# Designing a nanobody against a DUF3795 domain-containing protein

The target is a DUF3795 domain-containing protein from Bacteroidota, or possibly one domain of it.

Target sequence: METFFDISMIAPCGINCGTCYAFQRTKNRCVGCLTPEGNKPKHCNLCSIKNCGHHPQTGSNHCYECEIFPCKRLKQLDKRYRSKYHSSLIQNLKDLKVIGEDLYMEREKVRCRCKVCGAVICIHAKECQSCKTTLPEFI

Starting nanobody, numbered sequentially along the chain: EVQLVESGGGLVQAGESLRLSCAASGSNLDDYNYGWYRQPPGKQREGVAAILHGGLPLYAESVKGRFAISKANAKNTVYLQMNSLRPEDTAVYYCKVWNGENHYWGQGTQVTVSS

Predicted structure:
């Protein structure tokens, strides 16, 4: 099984870190949002969603357990992802809550691979990094 | 309102098969997701199999190759074919049907697999 499709790769905001450019690149590689130690982009270390005080209160690493979900900060990030990367982080979190971690990660194993060559996609790219085919939108 | 009625559970020996059915009534389910969940004794409910609208079947790793989920659209009925059953498959099995707004659970059917 590929480690990129483990629940620990799903950020509190709903991004799959296995599909993130910063995780996939060869220089200054990010270790993943929920990994406690290691290199991350400066803005990810300071991220108010990752570091939100509500996570300890709910006992969950994911925003869907918060009473005010989806909050204004999450909505702003989600709007950027829907507009720029054609992916809804809020919808990801809703799906994760509804279908459960095991089946959600099985969906990730399917939808996060290029349909032509099987390489793991980058959510921030318009094309597959391996075979250059145009990638479908998630939303 | 959607009502779900599960059937097909029971007591079987390890290695045998069972087929669970979940009949849905009350409204059209064409744009719904559907799946099976189970609650083993003393454990939390866990996902077994699902078909999301427009998608391919998904299976938990523990049941891949042994279980098959399907739907008969004309009958609004969801099935779970369970082959090569093991004692650890013992649980109450629940049908779930949902979309973005509505979530419906069946009452559950007991499956017991003896060695």

All structures and binding changes here are computed predictions, and none has been confirmed by measurement.

## The CDR3 contact with the target backbone

The Lys96Val variant is predicted to associate with the target less readily than the starting design. Binder Lys96, at the base of CDR3, donates a hydrogen bond to the backbone of target Val98. Valine has neither the reach nor a side-chain donor to do that. Losing this bond is the likely cause, although the variant cannot be placed reliably on the target. Lys96 stays.

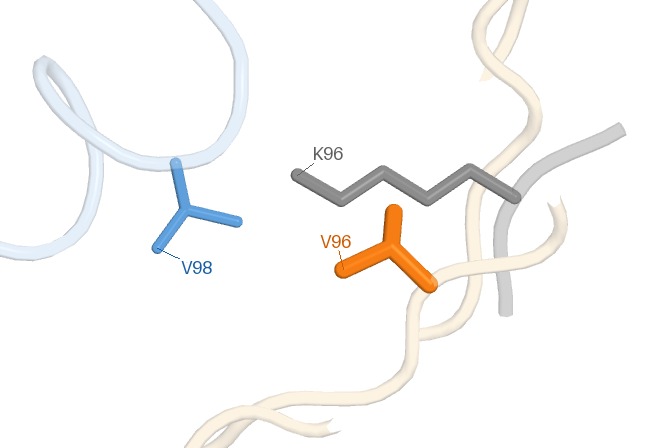
Lys96Val beside target Val98, with the old side chain in gray, the new one in orange and the target in blue. These views use one predicted model apiece and draw its polar contacts as dashes; a bond that most other predictions lack is treated as absent in the text.

## CDR2 and CDR3 against the target's helical surface

Following Leu52Asn+Leu58Pro, the target is predicted to be bound worse than by the starting design. Both leucines sit in CDR2, where Leu52 rests against target Ile99 and Arg107, and Leu58 against target Glu106 and Arg107. Charged residues like these have hydrocarbon stems that a leucine can cover. Asparagine is more polar and proline constrains the backbone, so either could spoil the fit. There is no dependable model of the new contacts, and the pair is dropped.

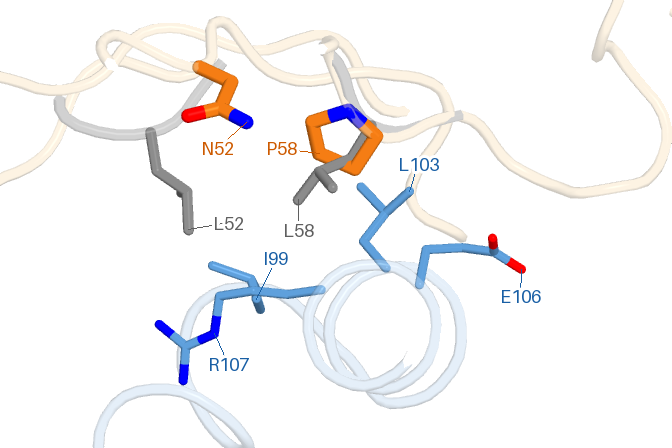
Leu52Asn+Leu58Pro laid onto the earlier design's pose, with target Ile99, Leu103, Glu106 and Arg107.

What is modeled next is Leu52Ile+Leu58Ser+Trp98Arg, and it appears to impair binding. Besides altering both leucines, it removes the CDR3 tryptophan that covers target Val98 and Ile99. Arginine would bring a charge to that nonpolar patch, and serine offers much less surface than leucine. The variant's position on the target is uncertain, and the loss cannot be pinned on one substitution. None is kept.

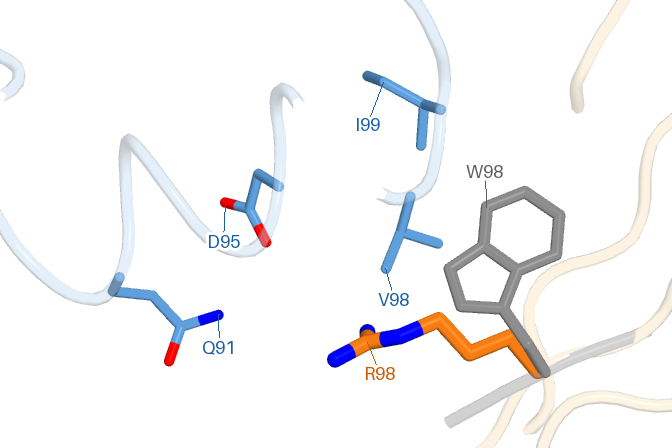
Trp98Arg superimposed on the earlier design's pose, near target Gln91, Asp95, Val98 and Ile99.

Ala50His+His103Val is expected to weaken binding. In the starting design, Ala50 of CDR2 just grazes target Leu103, while His103 of CDR3 lies against target Val98. A histidine ring may be too large or too polar for the alanine's place, or valine may fit less well at binder position 103. Without a trustworthy structure both explanations stay open, and the starting design stands.

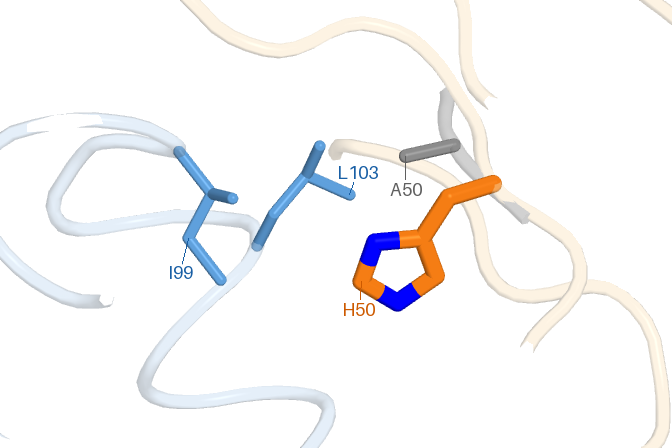
Ala50His with target Ile99 and Leu103.

For Leu58Val alone, the predicted result is a loss in binding relative to the starting design. Valine is still hydrophobic, but it is shorter and branches closer to the backbone. Its contacts cannot be assigned with confidence, but my reading is that binder position 58 needs enough length to reach target Glu106 and Arg107. The leucine is retained.

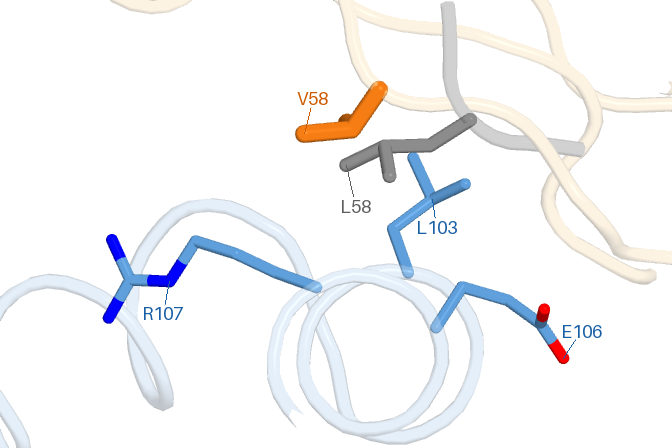
Leu58Val with target Leu103, Glu106 and Arg107.

## Loop positions around the contact patch

The Pro57Ile variant is predicted to associate far more readily than the starting design. Neither proline nor isoleucine makes a consistent target contact at this CDR2 position. The visible change is next door, where binder Leu58 now also packs against target Leu103. Removing proline's backbone constraint may let the segment settle so that its neighbor fits better. This variant becomes the best design so far.

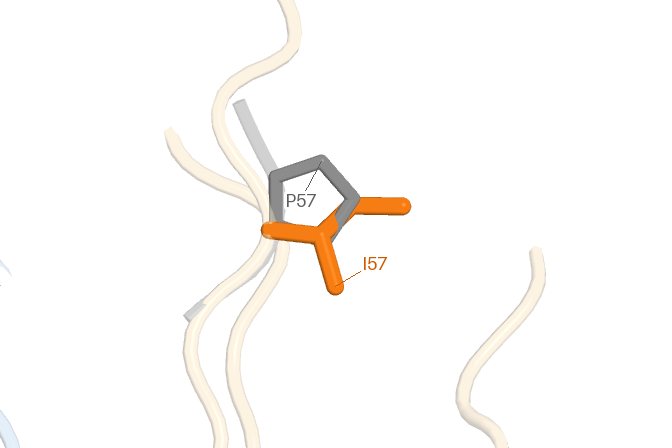
Pro57Ile, with no target residue close enough to be drawn.

Following Tyr34Trp+His103Glu, the target is predicted to be bound better than by the best design so far. Binder position 34, in CDR1, has no persistent target contact with either ring. At binder position 103, histidine lies against target Val98, whereas glutamate only brushes it. These contacts do not explain the gain, and neither substitution is tested alone. Both are carried forward with Pro57Ile.

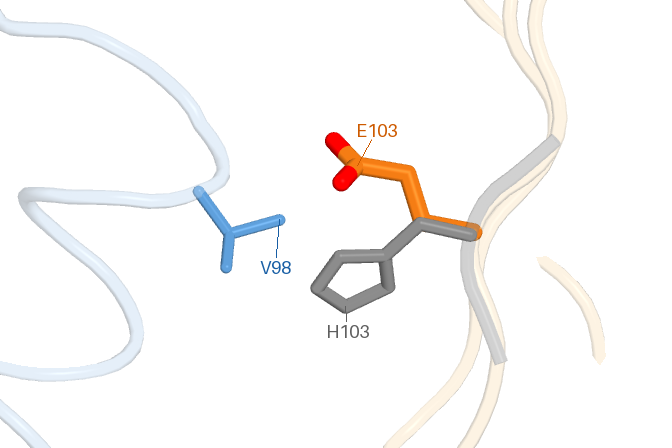
His103Glu beside target Val98.

## Side chains near target Arg107 and Gln91

The modeled change here is Leu52Val, and it appears to impair binding. In the best design so far, binder Leu52 leans on target Arg107, while the shorter valine keeps no regular contact with the target. As at position 58, the likely problem is reach, since a side chain can stay nonpolar and still fall short of its partner. Leu52 is kept.

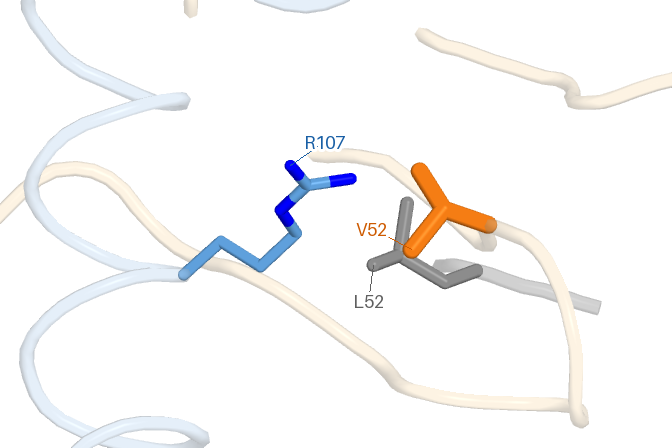
Leu52Val beside target Arg107.

Gly100Gln is expected to leave binding about as it is. The CDR3 glycine makes no lasting contact, and glutamine extends just far enough to graze target Gln91. Such a light touch probably buries too little surface to matter, and the substitution is not adopted here.

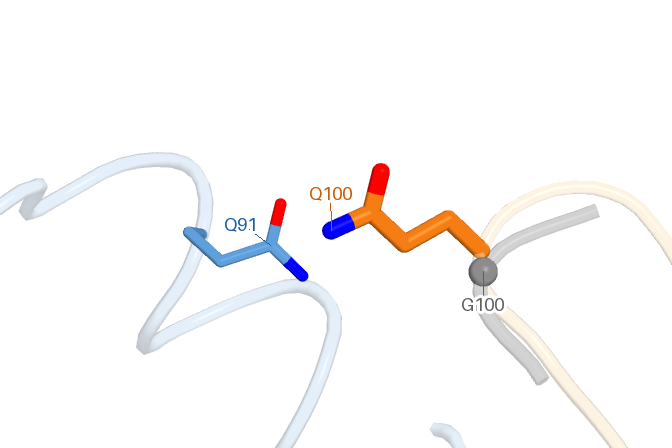
Gly100Gln beside target Gln91.

## The CDR2 face along target Leu103 to Val110

With Ala50Ile+Leu58Tyr+Tyr59Lys, the computed result is a large loss in binding relative to the best design so far. Before the change, binder Leu58 lies across target Leu103, Glu106 and Arg107. Binder Ala50 and Tyr59 both skim target Leu103, and Tyr59 also skims target Glu106.

No convincing complex emerges for the variant. Enlarging positions 50 and 58 together could crowd the surface around target Leu103, and the lysine adds a charge nearby. That is only a guess about the combination, and it does not show that each substitution is harmful. All three are discarded.

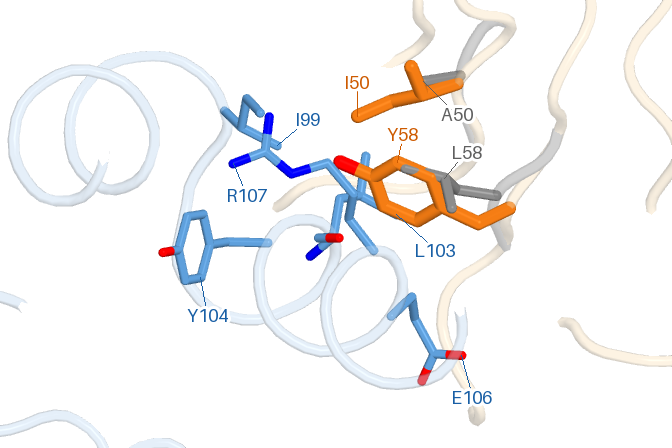
Ala50Ile+Leu58Tyr overlaid on the earlier design's pose, with target Ile99, Leu103, Tyr104, Glu106 and Arg107.

The Leu52Met+Leu58Phe variant is predicted to associate far less readily than the best design so far. Both leucines touch target Arg107, and Leu58 also covers target Leu103 and Glu106. The replacements are nonpolar too, but methionine is more flexible and phenylalanine is broad and flat. A shape mismatch is plausible, though the binding mode is too uncertain to show one. Both leucines stay.

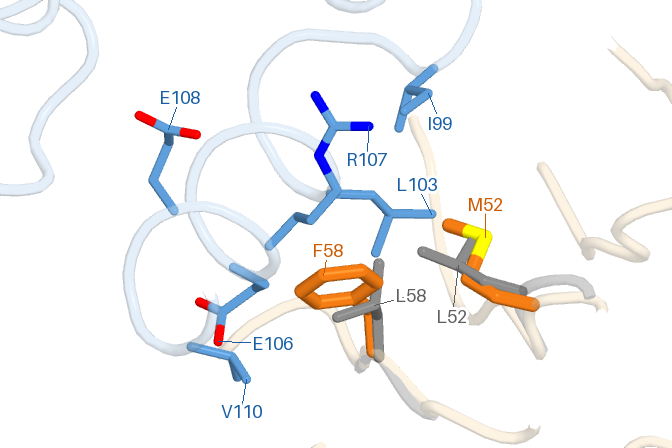
Leu52Met+Leu58Phe placed on the earlier design's pose, among target residues including Ile99, Leu103, Glu106 and Arg107.

Following Leu56Phe+Tyr59His, the target is expected to be bound worse than by the best design so far. Binder Leu56 rests on target Val110, and phenylalanine spreads that contact to target Arg107 and Arg111. Histidine at binder position 59 keeps the tyrosine's faint contact with target Leu103 and Glu106.

Meanwhile, binder Trp98 loses its packing against target Ile99. One interpretation is that the new CDR2 contacts shift the nanobody at the expense of a more valuable hydrophobic contact in CDR3. It pays to check the whole interface when one residue gains neighbors. Neither substitution is kept.

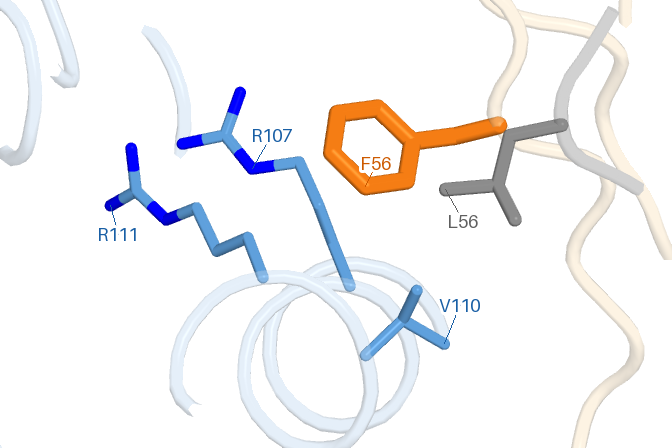
Leu56Phe with target Arg107, Val110 and Arg111.

## The rim of the interface

In this case the model carries Asn33Glu+Gly55Asp+Gly100Gln, which appears to enhance binding. Binder positions 33 in CDR1 and 55 in CDR2 have no stable target contact before or after, and Gln100 again just reaches target Gln91. Elsewhere, the binder's framework Tyr37 gains packing against target Leu103, and binder Glu103 settles onto target Val98.

Gly100Gln alone makes little difference, which suggests that the gain needs at least one of the acidic substitutions. They might adjust the loops or complement the target's basic residues from a distance, but neither forms a salt bridge with the target. All three substitutions join the best design so far.

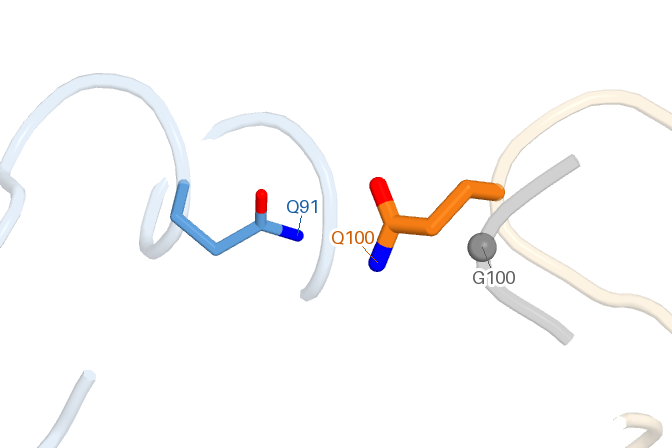
The Gly100Gln substitution of this variant, with target Gln91.

Tyr59Gln is expected to leave binding essentially unchanged. Glutamine makes the same glancing contact with target Leu103 and Glu106 as the CDR2 tyrosine does, so the aromatic ring seems to contribute little here. With nothing gained, Tyr59 remains.

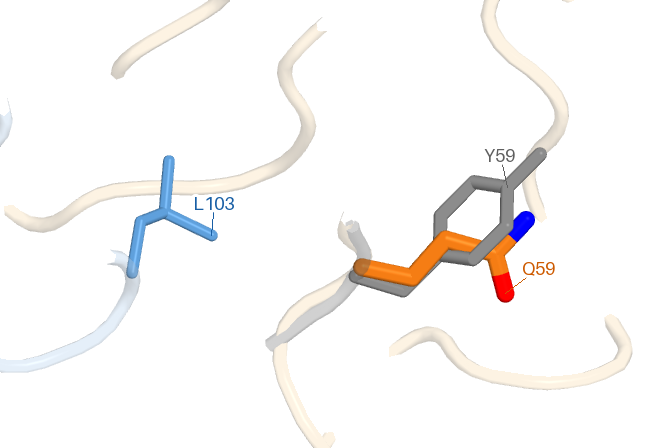
Tyr59Gln beside target Leu103.

## Binder position 58 and the surrounding contacts

For Leu58Met+Lys96Arg, the predicted result is a large loss in binding against the best design so far. The pair alters both the leucine that spans target Leu103, Glu106 and Arg107 and the lysine that bonds to the backbone of target Val98. Hydrophobicity and charge are preserved, but methionine lacks leucine's branch, and arginine presents its donors in a different geometry. Either could matter, and no reliable bound structure is available to tell them apart. The pair is rejected.

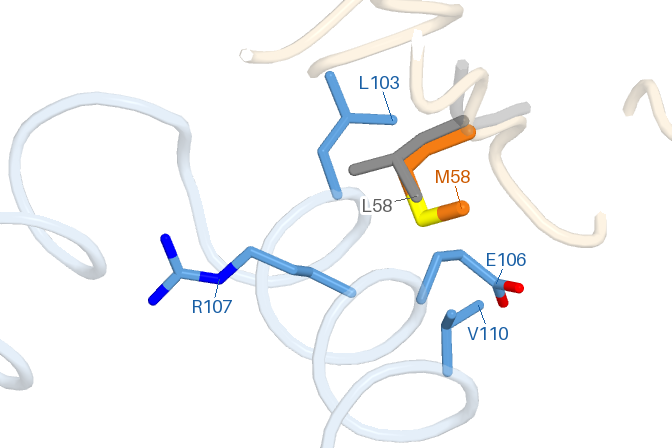
Leu58Met with target Leu103, Glu106, Arg107 and Val110.

The Leu52Glu+Leu58Tyr variant is predicted to associate about as readily as the best design so far. Binder position 52 trades packing against target Ile99 and Arg107 for a salt bridge with that arginine. Tyrosine at position 58 keeps the leucine's partners and also reaches target Ile99. Binder Leu56 gains packing against target Arg107, while binder Tyr37 loses its packing against target Leu103.

These exchanges seem to cancel, so the leucines are retained. Tyr58 is evidently tolerable in this setting, which suggests that the earlier loss with Ala50Ile+Leu58Tyr+Tyr59Lys depends on the residues around it.

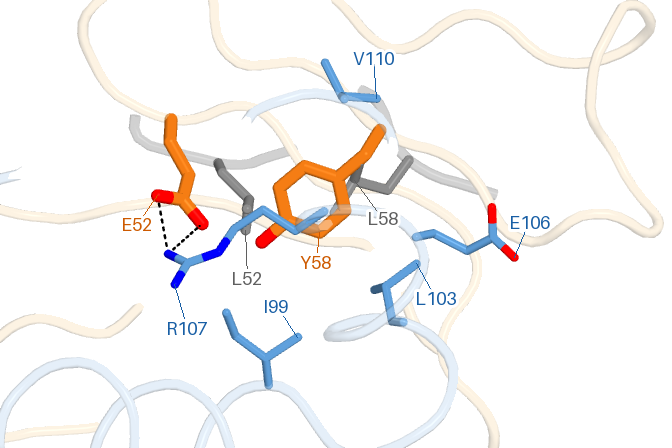
Leu52Glu+Leu58Tyr with target Ile99, Leu103, Glu106, Arg107 and Val110.

Following Ala50Asp+Leu56Gln+Leu58Val, the target is predicted to be bound far worse than by the best design so far. Aspartate would put a charge where binder Ala50 grazes the nonpolar target Leu103. Glutamine replaces a leucine in light contact with target Arg107 and Val110. Leu58Val, already unfavorable alone in the starting design, shortens a central side chain. The variant cannot be positioned with confidence, so each substitution's share is unknown, and none is adopted.

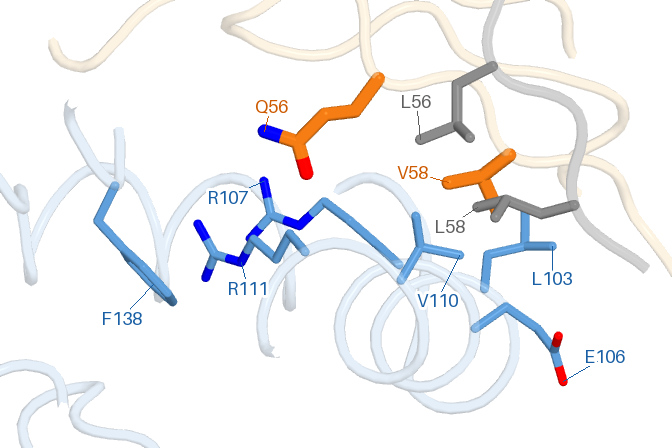
Leu56Gln+Leu58Val with target Leu103, Glu106, Arg107, Val110, Arg111 and Phe138.

## The whole interface

The best design overall is Asn33Glu+Tyr34Trp+Gly55Asp+Pro57Ile+Gly100Gln+His103Glu. It is predicted to bind far better than the starting nanobody, and its interface is modeled with moderate confidence.

Final sequence: EVQLVESGGGLVQAGESLRLSCAASGSNLDDYEWGWYRQPPGKQREGVAAILHGDLILYAESVKGRFAISKANAKNTVYLQMNSLRPEDTAVYYCKVWNQENEYWGQGTQVTVSS

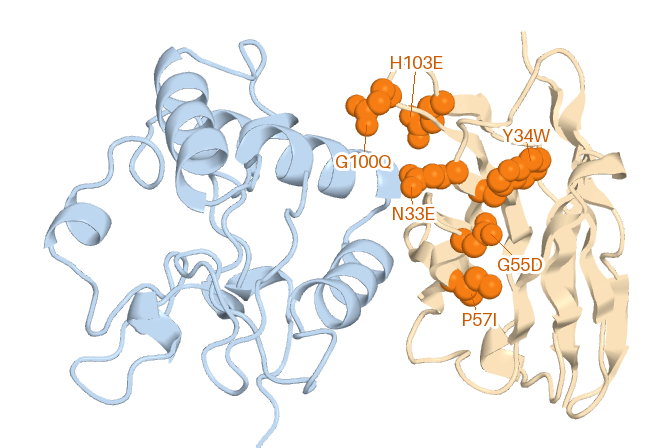
The whole final complex, with the target in pale blue, the binder in pale orange and the side chains that differ from the start as orange spheres.

The predictions favor a binder that covers the helical patch of target Val98, Ile99 and Leu103 and continues over target Glu106 and Arg107. On one side, that means a large nonpolar residue like binder Trp98, with Lys96 and Tyr37 hydrogen-bonding to the backbone of target Val98 and Ile99, respectively. On the other, leucines suit binder positions 52 and 58, with the Glu52 and Tyr58 pair as a comparable alternative. The binder's framework Lys64 adds a salt bridge to target Glu106. Like charges remain close between binder Glu61 and target Glu106, and between binder Lys64 and target Lys109, but no variant tests them.

The predicted gains come from keeping this core and changing its surroundings. Isoleucine in place of proline at binder position 57 is the clearest case, while Tyr34Trp+His103Glu and Asn33Glu+Gly55Asp+Gly100Gln are supported only as groups. The predictions argue against shortening binder positions 52, 58 or 96 to valine. Less directly, they favor keeping position 50 small and avoiding extra bulk at position 56 if it costs binder Trp98 its contact with target Ile99.